User: How does this starting nanobody sit on its target, a NUDIX family hydrolase from Bacillota?

Target: MHFEEKGVDILKKSGEKAKKWIIENSVMADEDNRNLDCGFSRGDKWFRFRVGAIIIEEEKILFVRNRREEFYYTVGGGVRLGETSEEAIEREVYEETGLKYEVDRIAFIHEYFFNLRVDDIRRECQEISFYYLMKPMGRCMEITKESRTLGVREEFHWLALKELEKYEGYPEFLHEMIKNVRDDKRVGHLVTRRVEM

Starting design: EVQLQESGGGLVQAGGSLRLSCAASGSISGAIAVGWYRQAPGKQREVVAVIRSDGGTLYVDSVKGRFTISRDNAKNTVYLQMNSLKPEDTAVYYCNVRYYDFPVINEWGKGTLVTVSS

Computed backbone of the complex, before any changes:
Amino acid sequence: MHFEEKGVDILKKSGEKAKKWIIENSVMADEDNRNLDCGFSRGDKWFRFRVGAIIIEEEKILFVRNRREEFYYTVGGGVRLGETSEEAIEREVYEETGLKYEVDRIAFIHEYFFNLRVDDIRRECQEISFYYLMKPMGRCMEITKESRTLGVREEFHWLALKELEKYEGYPEFLHEMIKNVRDDKRVGHLVTRRVEM
Amino acid sequence: EVQLQESGGGLVQAGGSLRLSCAASGSISGAIAVGWYRQAPGKQREVVAVIRSDGGTLYVDSVKGRFTISRDNAKNTVYLQMNSLKPEDTAVYYCNVRYYDFPVINEWGKGTLVTVSS
């Protein structure tokens, strides 16, 4: 069963773009959206195990940008039940870019606590993300494979590490932590809580 | 969802100043980023300035030292102080408030037009 097909149908009926993206990417998936992600939804609670790739070539990091948005994010996605997280990130990189990068090592473990409000429904969300440093292939490969999120083309950008502060990039901790990720082999453990005032 | 209303644009001579305001219909205190963006005719929308959740700021090189982004969480308002304006700053300016570190499709508002005459 393919989760995207059911997610798209739900979104078309609801009519809201933010809800559509969230459901298609399983952040707010309900019980009728049968996906195989390693995670769950129960009442107003939501959990997902996610992976992201840190790919550095020629002193540039590979980021993704949805064509309608002005911010950048790592290649990645949800871990599926039955695969290891290393298998998941290699699969996600291949599916999105067509490139067969191999894991070098885990670099960061990120615990993320956030709340989503869709209409009058509020969900308490928790996500655990493993960020993997990938073995370099030797050069910045051109990516011509077409990738889409919510029906909008995604763009792949090699952004110079020295210029990262010029871009709105996520996860936010990468702006500082990327500087030493290749030399510091310790696994960074980071916790983010959204604070409301 | 939070509604955003930009204001403060107008016609100004080069070297002048403007202050843009972005009023949010709900709380911005939980945002992971607040920002100003602009789109000149025939060009893609670009980032102008962003305040990250840790308080750090980002500015595009062409406005650094001239523009200042700020926020007032109590008033749910984001500001852009634009000084030493240049004709190249002519654009429609948009604000945005991000609550998620993954892409969502934004519904961009109408923005506020800034025209800088030589």
């Amino acid at each position: 069963m393919h989760f995207e097909e059911k997610g798209v149908d739900i979104l078309k009926k609801s009519g809201e773009k933010a809800k559509k993206w969230i459901i298609e990417n399983s952040v707010m998936a309900d019980e009728d959206n049968r996906n195989l992600d390693c995670g769950f939804s129960r009442g107003d609670k939501w959990f997902r195990f996610r992976v992201g790739a840190i790919i550095i070539e020629e002193e540039k990091i590979l980021f993704v940008r949805n064509r309608r948005e002005e911010f950048y994010y790592t290649v990645g996605g949800g871990v599926r039940l039955g695969e290891t997280s290393e298998e998941a990130i290699e699969r996600e990189v291949y599916e999105e870019t067509g490139l067969k990068y191999e894991v070098d090592r885990i670099a960061f473990i990120h615990e993320y606590f956030f709340n989503l409000r869709v209409d009058d429904i509020r969900r308490e969300c928790q996500e655990i993300s493993f960020y993997y440093l990938m073995k370099p292939m030797g050069r910045c490969m051109e990516i011509t494979k077409e990738s889409r999120t919510l029906g909008v083309r995604e763009e792949f950008h090699w952004l110079a590490l020295k210029e990262l502060e010029k871009y709105e990039g996520y996860p936010e901790f990468l702006h500082e932590m990327i500087k030493n990720v290749r030399d510091d082999k310790r696994v960074g453990h980071l916790v983010t809580r959204r604070v409301e005032m | 969802e939070v509604q955003l209303q930009e204001s403060g644009g107008g016609l100004v001579q080069a070297g002048g100043s403007l202050r843009l305001s972005c009023a949010a219909s709900g709380s911005i205190s939980g945002a992971i980023a607040v920002g100003w963006y602009r789109q000149a005719p025939g060009k893609q929308r670009e980032v102008v300035a962003v305040i990250r959740s840790d308080g750090g700021t980002l500015y595009v090189d062409s406005v650094k030292g001239r523009f200042t982004i700020s926020r007032d969480n109590a008033k749910n308002t984001v500001y852009l102080q634009m000084n030493s304006l240049k004709p190249e700053d002519t654009a429609v300016y948009y604000c945005n408030v991000r609550y998620y570190d993954f892409p969502v499709i934004n519904e961009w508002g109408k923005g506020t037009l800034v025209t800088v005459s030589s």

Model: Numbering sequentially along each chain, CDR1 rests on target Tyr170 and Arg194, CDR2 meets target Glu172, and CDR3 lies across aromatics including target Phe71, Tyr112 and Phe114. Framework residues reach target Glu70 and Glu168. Structures and effects alike are computed rather than measured, by comparing modelled interfaces.

User: With that as the baseline, what does tyrosine in place of Ala33 do?

Model: It is predicted to be severely damaging. Ala33, in CDR1, only grazes target Glu168 and Tyr170, and with tyrosine no reliable pose emerges. There may be too little room for a ring.

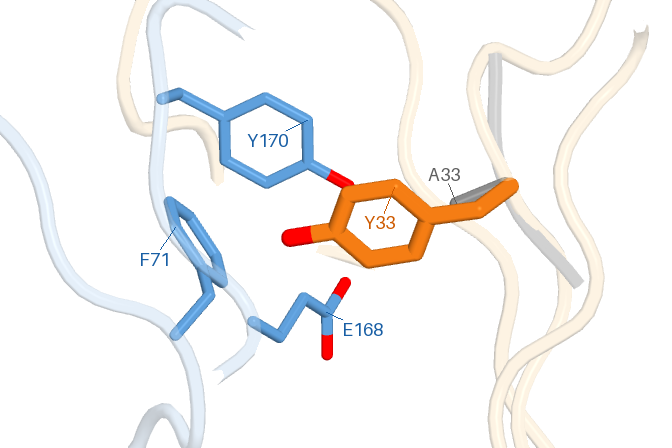
Tyrosine in place of Ala33, overlaid on the baseline pose near target Glu168 and Tyr170, with the old side chain gray, the new orange and target residues blue. In every panel, a dashed line is a polar contact in that particular model; some don't hold up in repeat predictions, and the text doesn't count them.

User: What about asparagine in place of Gly30 with methionine in place of Val34?

Model: This design is far less likely to bind, by the model. In the baseline's CDR1, Gly30 brushes target Arg194 and Glu196, while Val34 has no consistent contact. The variant has no convincing placement, and neither substitution can be singled out.

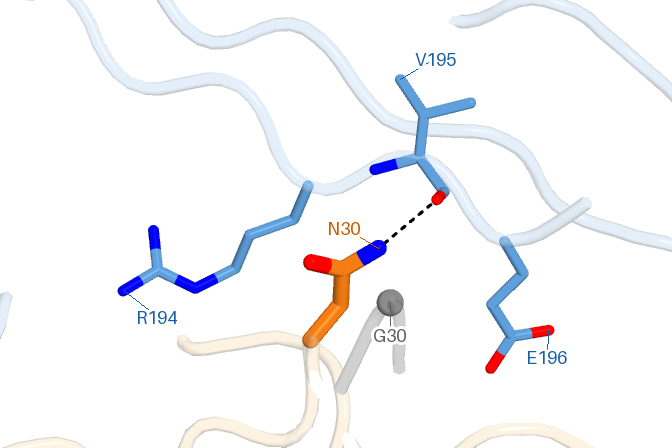
Asparagine in place of Gly30, near target Arg194, Val195 and Glu196.

User: Serine in place of Ala33, together with glycine in place of Asp101?

Model: The pair is predicted to impair binding greatly, leaving the pose uncertain. Asp101, in CDR3, lies against target Tyr112 and Tyr170. Glycine removes its possible repulsion with target Glu127, but also the side chain that does the packing. Ser33 could be responsible too.

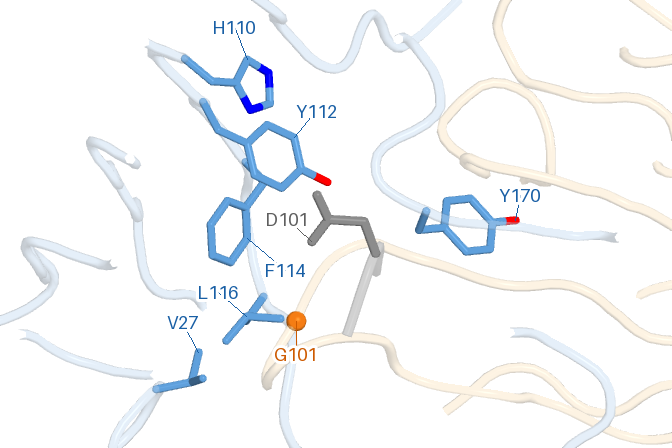
Glycine in place of Asp101, overlaid on the baseline pose near target Tyr112 and Tyr170.

User: And isoleucine in place of Ala33?

Model: The predicted damage is large, again with no dependable pose. Every replacement so far is bigger than alanine, suggesting tight space beside target Glu168 and Tyr170, although serine is not seen alone. The starting design remains the baseline.

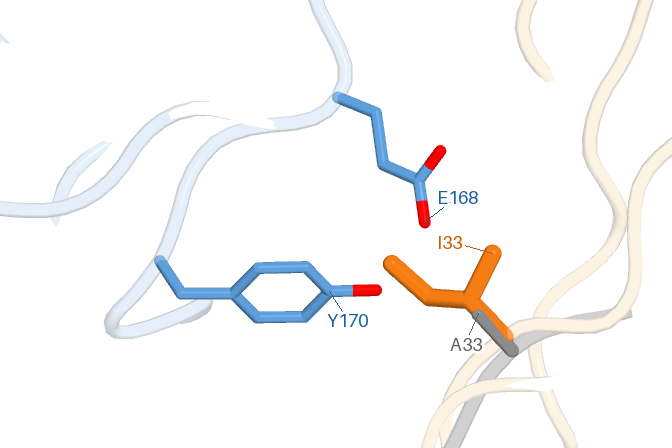
Isoleucine in place of Ala33, overlaid on the baseline pose near target Glu168 and Tyr170.

User: How about leucine in place of Ile32 and serine in place of Asp54?

Model: Together they are predicted to improve binding, and this design becomes the baseline. In CDR1, Ile32 touches target Tyr170 and Arg194, whereas leucine nestles against target Tyr112 and Tyr170. In CDR2, Asp54 puts a negative charge beside target Glu172, whereas serine hydrogen-bonds to it through backbone and side chain. The pose shifts, bringing binder Tyr99 and Tyr100 onto target Tyr112. Either substitution, or both, could explain the gain.

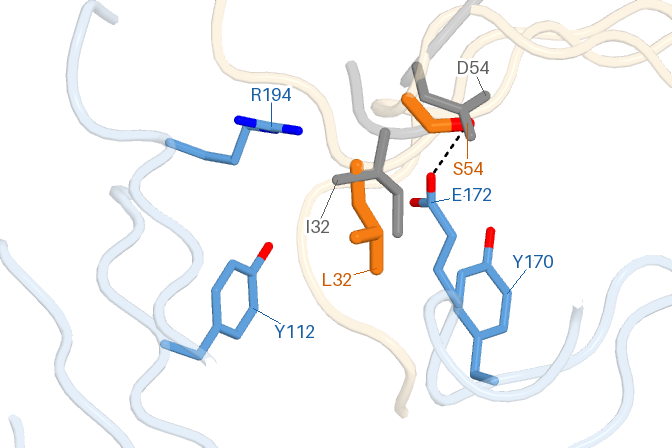
Leucine in place of Ile32 and serine in place of Asp54, with target Tyr112, Tyr170 and Glu172.

User: What follows from glutamate in place of Arg98 and tryptophan in place of Tyr99?

Model: Predicted binding suffers badly, and the model cannot place the design reliably. Arg98, in CDR3, stacks against target Phe71 and Tyr170 and forms a salt bridge with target Glu168, which glutamate would presumably repel. Tryptophan might also disturb the backbone hydrogen bond from Tyr99 to target Tyr112.

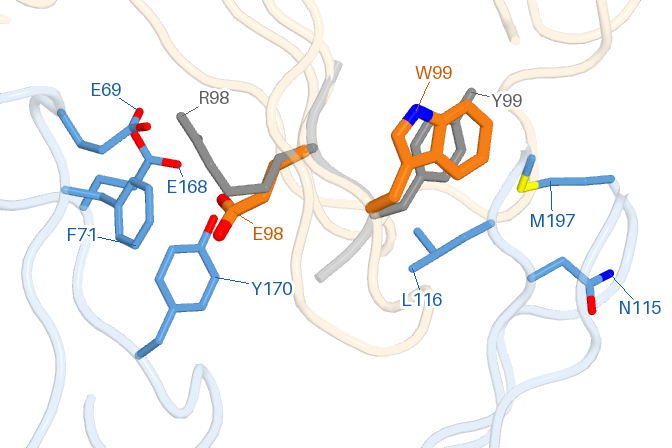
Glutamate in place of Arg98 and tryptophan in place of Tyr99, overlaid on the baseline pose near target Phe71, Glu168 and Tyr170.

User: What about going back to isoleucine in place of Leu32, keeping Ser54?

Model: The reversal is predicted to be very damaging. The side chain leaves target Tyr112 for Arg194, and binder Tyr99 and Tyr100 lose that tyrosine too. Leucine therefore matters in this background, perhaps because branching farther from the backbone suits the two target rings.

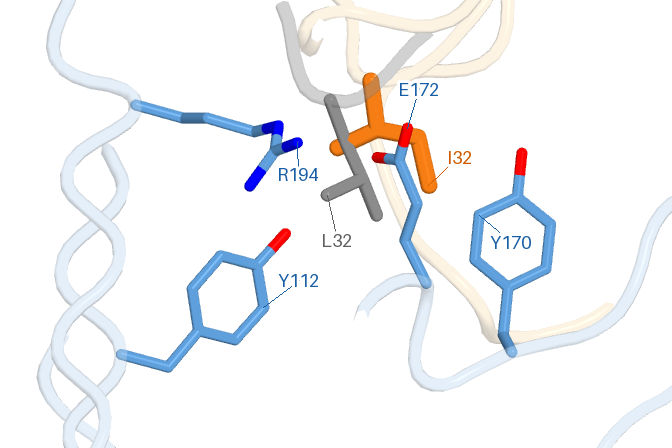
Isoleucine in place of Leu32, with target Tyr112, Tyr170 and Arg194.

User: Glycine in place of Pro103?

Model: By the model, binding becomes much less likely. Proline sits against target Asn66 and Tyr73, and with glycine no clear pose remains. Losing the ring probably costs CDR3 both packing and stiffness.

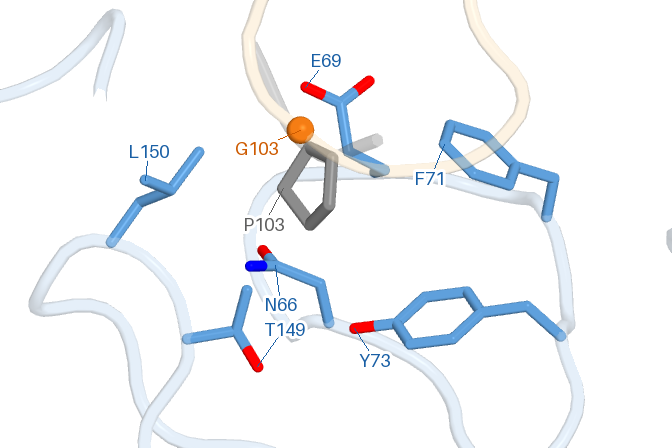
Glycine in place of Pro103, near target Asn66 and Tyr73.

User: Lysine in place of Asp101, plus methionine in place of Val104?

Model: These CDR3 substitutions are predicted to impair binding severely, with no trustworthy pose. Lysine might suit target Glu127, but in this baseline Asp101 also forms a salt bridge with target Arg50. Val104 fits against target Arg68 and Leu150, where methionine may be too long. Their effects cannot be separated.

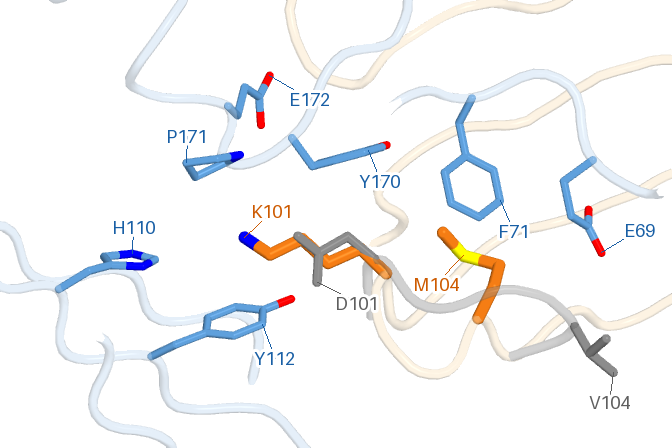
Lysine in place of Asp101 and methionine in place of Val104, near target Glu69, Tyr112 and Tyr170.

User: What does asparagine in place of Gly30 do by itself?

Model: It is predicted to be highly advantageous, and is carried into the baseline. Glycine hardly reaches target Arg194, whereas asparagine rests on Arg194 and Val195. Binder Ser29 and Ala31 gain backbone hydrogen bonds to that arginine, suggesting a better seated CDR1. This casts suspicion on Met34 in the earlier pairing, though the baseline also differs.

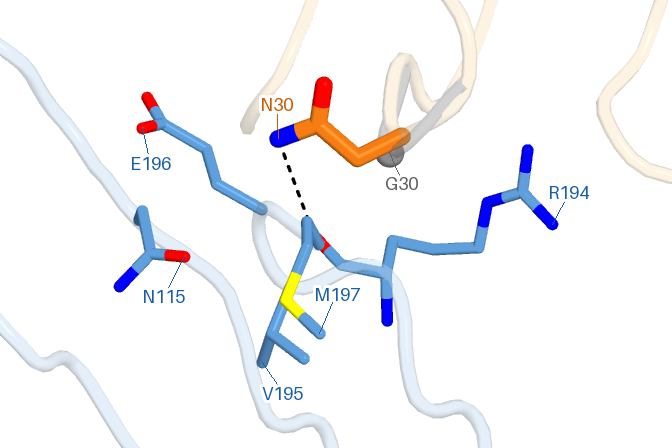
Asparagine in place of Gly30, with target Arg194 and Val195.

User: And threonine in place of Glu107?

Model: That design is much less likely to bind, according to the model. Glu107, in CDR3, forms a salt bridge with target Lys19, while the short, neutral threonine makes no lasting contact. Binder Val104 and Ile105 also leave target Ile22, so the charge pair may hold the loop against this helix.

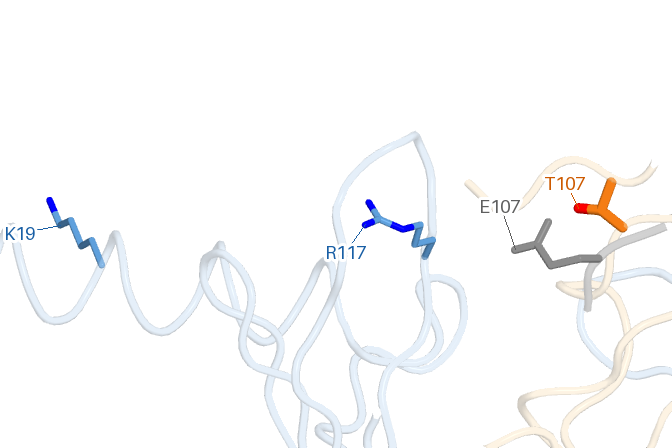
Threonine in place of Glu107, near target Lys19 and Arg117.

User: How does glutamate in place of Ser53 fare?

Model: A large loss of binding is predicted. Ser53, in CDR2, hydrogen-bonds to target Glu172. Glutamate instead pairs with target Arg194, the pose moves, and binder Ser29 and Asn30 lose their hold on that arginine. The new salt bridge seems to come at CDR1's expense.

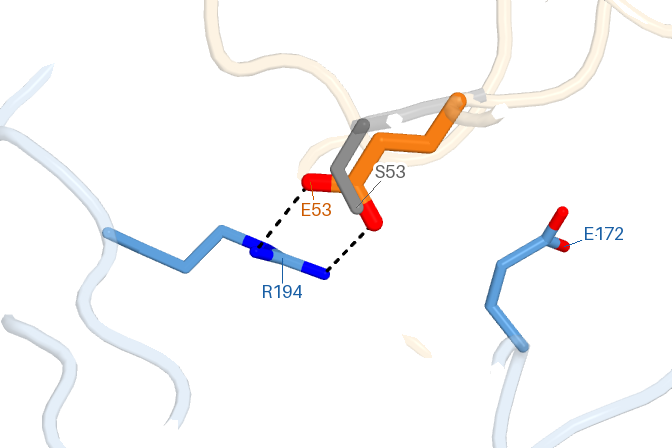
Glutamate in place of Ser53, with target Glu172 and Arg194.

User: Tryptophan in place of Asn30?

Model: It is predicted to impair binding sharply. Tryptophan keeps target Arg194 and Val195 and adds Glu196, but the pose shifts. Binder Ser29 loses its bond to target Arg194, and binder Leu32 leaves target Tyr112. A modest side chain appears to fit here better than either a bulky one or none.

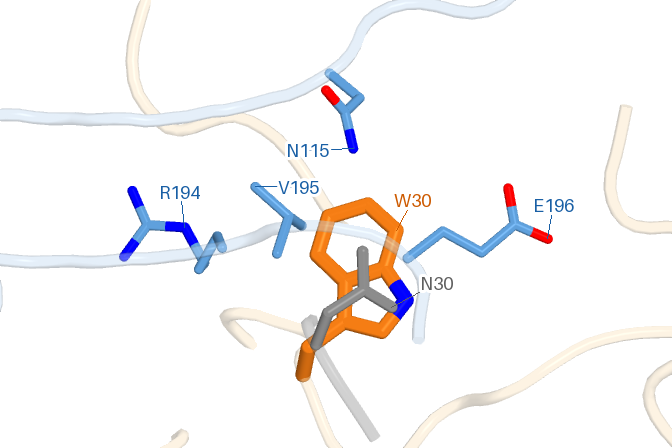
Tryptophan in place of Asn30, with target Arg194, Val195 and Glu196.

User: What about asparagine in place of Ser54 with tyrosine in place of Phe102?

Model: The combination is predicted to be strongly damaging. Asparagine gives up serine's hydrogen bonds to target Glu172 and scarcely touches it. In CDR3, Phe102 contacts target Met1 and Ile22, whereas tyrosine moves to target Phe114 and hydrogen-bonds to Glu127. The pose changes, and either substitution could be the cause.

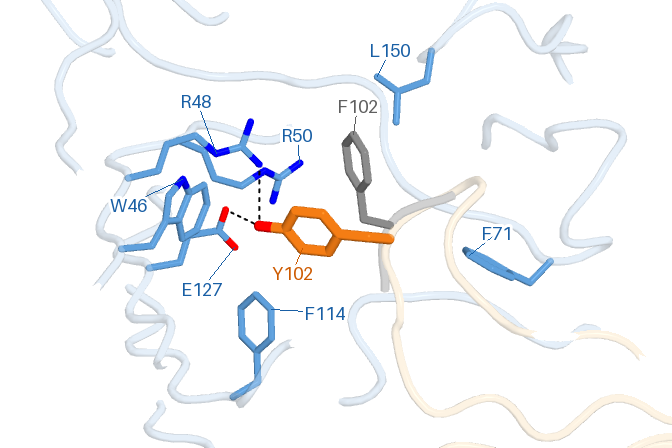
Tyrosine in place of Phe102, near target Phe114 and Glu127.

User: Glutamine in place of Ser53 and lysine in place of Val104?

Model: The model makes binding far less likely and settles on no pose. Glutamine may be too long to reproduce serine's bonds to target Glu172. Lysine brings a charge to where valine meets target Leu11, Ile22 and Leu150, a hydrophobic patch. Both explanations are plausible.

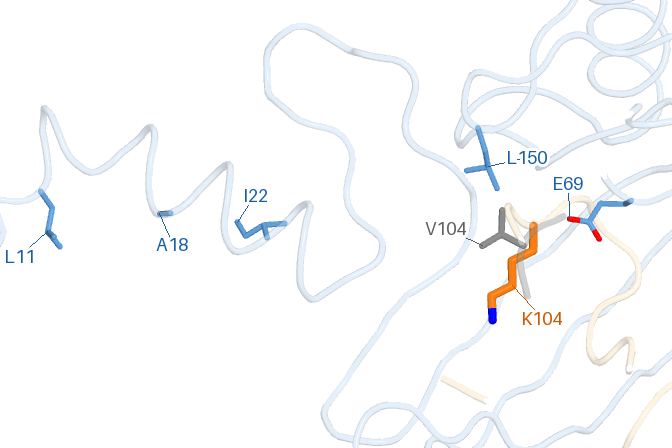
Lysine in place of Val104, near target Leu11, Ile22 and Leu150.

User: Methionine in place of Ser54, along with phenylalanine in place of Tyr100?

Model: Predicted binding is heavily impaired. Methionine keeps the backbone hydrogen bond to target Glu172 but loses the side-chain one. Tyr100 sits among target Trp46, Tyr112 and Phe114 and hydrogen-bonds to Glu127, while phenylalanine touches only target Phe114 and Leu116. Each substitution removes a hydroxyl that bonds to a glutamate, and either loss may matter.

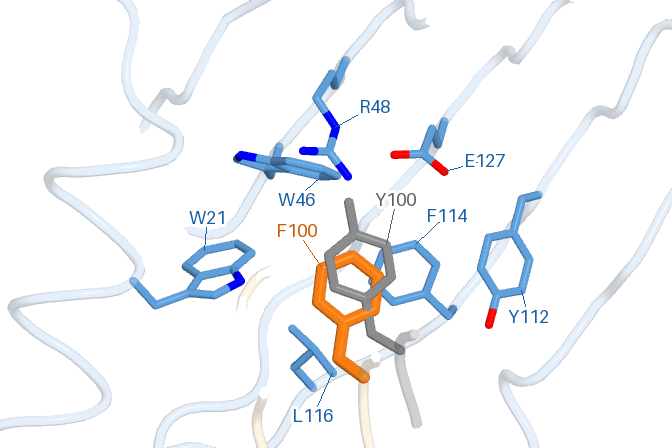
Phenylalanine in place of Tyr100, with target Trp46, Tyr112, Phe114 and Glu127.

User: And phenylalanine in place of Val50?

Model: This substitution is predicted to be very damaging. Val50, in CDR2, leans on target Glu168. The ring also reaches target Tyr167, but the pose moves and binder Ser29 loses its bond to target Arg194. The extra bulk may push the nanobody out of position.

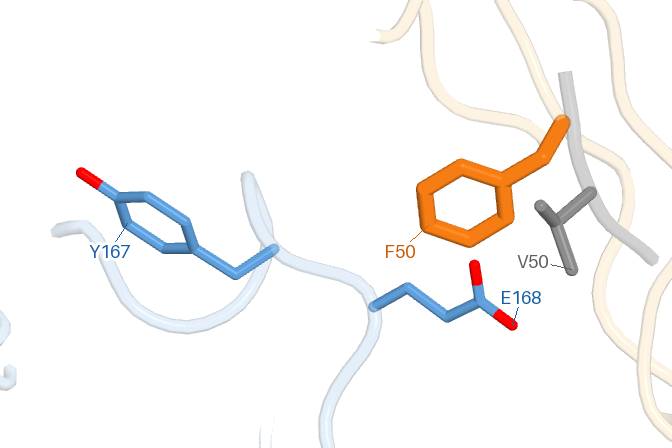
Phenylalanine in place of Val50, with target Tyr167 and Glu168.

User: What does arginine in place of Pro103 do?

Model: It leaves the design far less likely to bind, by the model. Arginine keeps target Tyr73, gives up Asn66, hydrogen-bonds to Thr149 and forms salt bridges with Glu96 and Glu154. However, binder Ser29, Ser53 and Tyr100 all lose contacts. Since glycine also fares poorly, proline's constraint on the loop may be what counts.

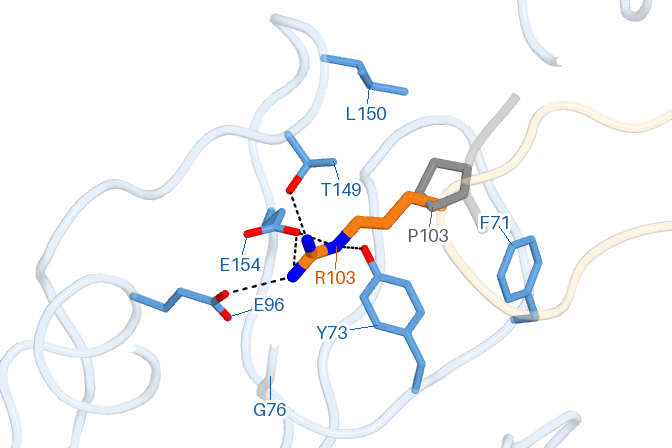
Arginine in place of Pro103, with target Tyr73, Glu96, Thr149 and Glu154.

User: Which design is best overall, and what does this target want from a binder?

Model: The best carries asparagine in place of Gly30, leucine in place of Ile32 and serine in place of Asp54. It has a confidently modelled interface and is predicted to bind far better than the start.

Final design: EVQLQESGGGLVQAGGSLRLSCAASGSISNALAVGWYRQAPGKQREVVAVIRSSGGTLYVDSVKGRFTISRDNAKNTVYLQMNSLKPEDTAVYYCNVRYYDFPVINEWGKGTLVTVSS

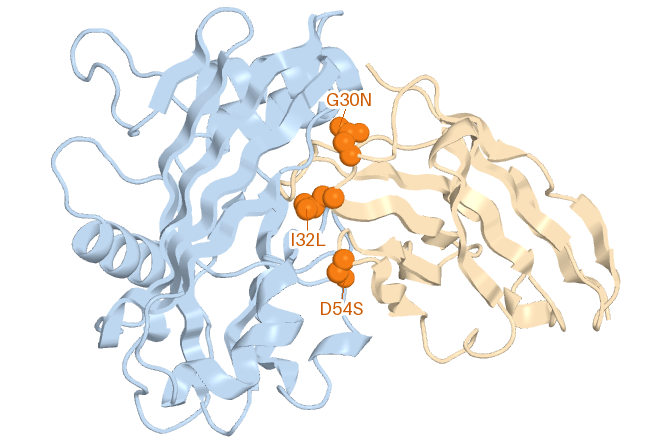
The final complex, with the target pale blue, the binder pale orange and side chains that differ from the start as orange spheres.

In CDR1, the predictions favor a modest side chain, Asn30, against target Arg194 and Val195, with Leu32 on target Tyr112 and Tyr170 and a small Ala33. In CDR2 they favor compact Val50 and small hydrogen-bond donors, Ser53 and Ser54, facing target Glu172.

In CDR3 they favor rigid Pro103 against target Tyr73 and acidic Glu107 opposite target Lys19. The evidence for other positions comes only from paired substitutions, but supports keeping basic Arg98 by target Glu168, Tyr100 among the target's aromatics, and nonpolar Phe102 and Val104 on target Ile22.

They disfavor bulk at binder positions 30, 33 and 50, and acids facing target Glu172. New salt bridges or extra packing are not predicted to help when they displace the contacts that already seat the loops.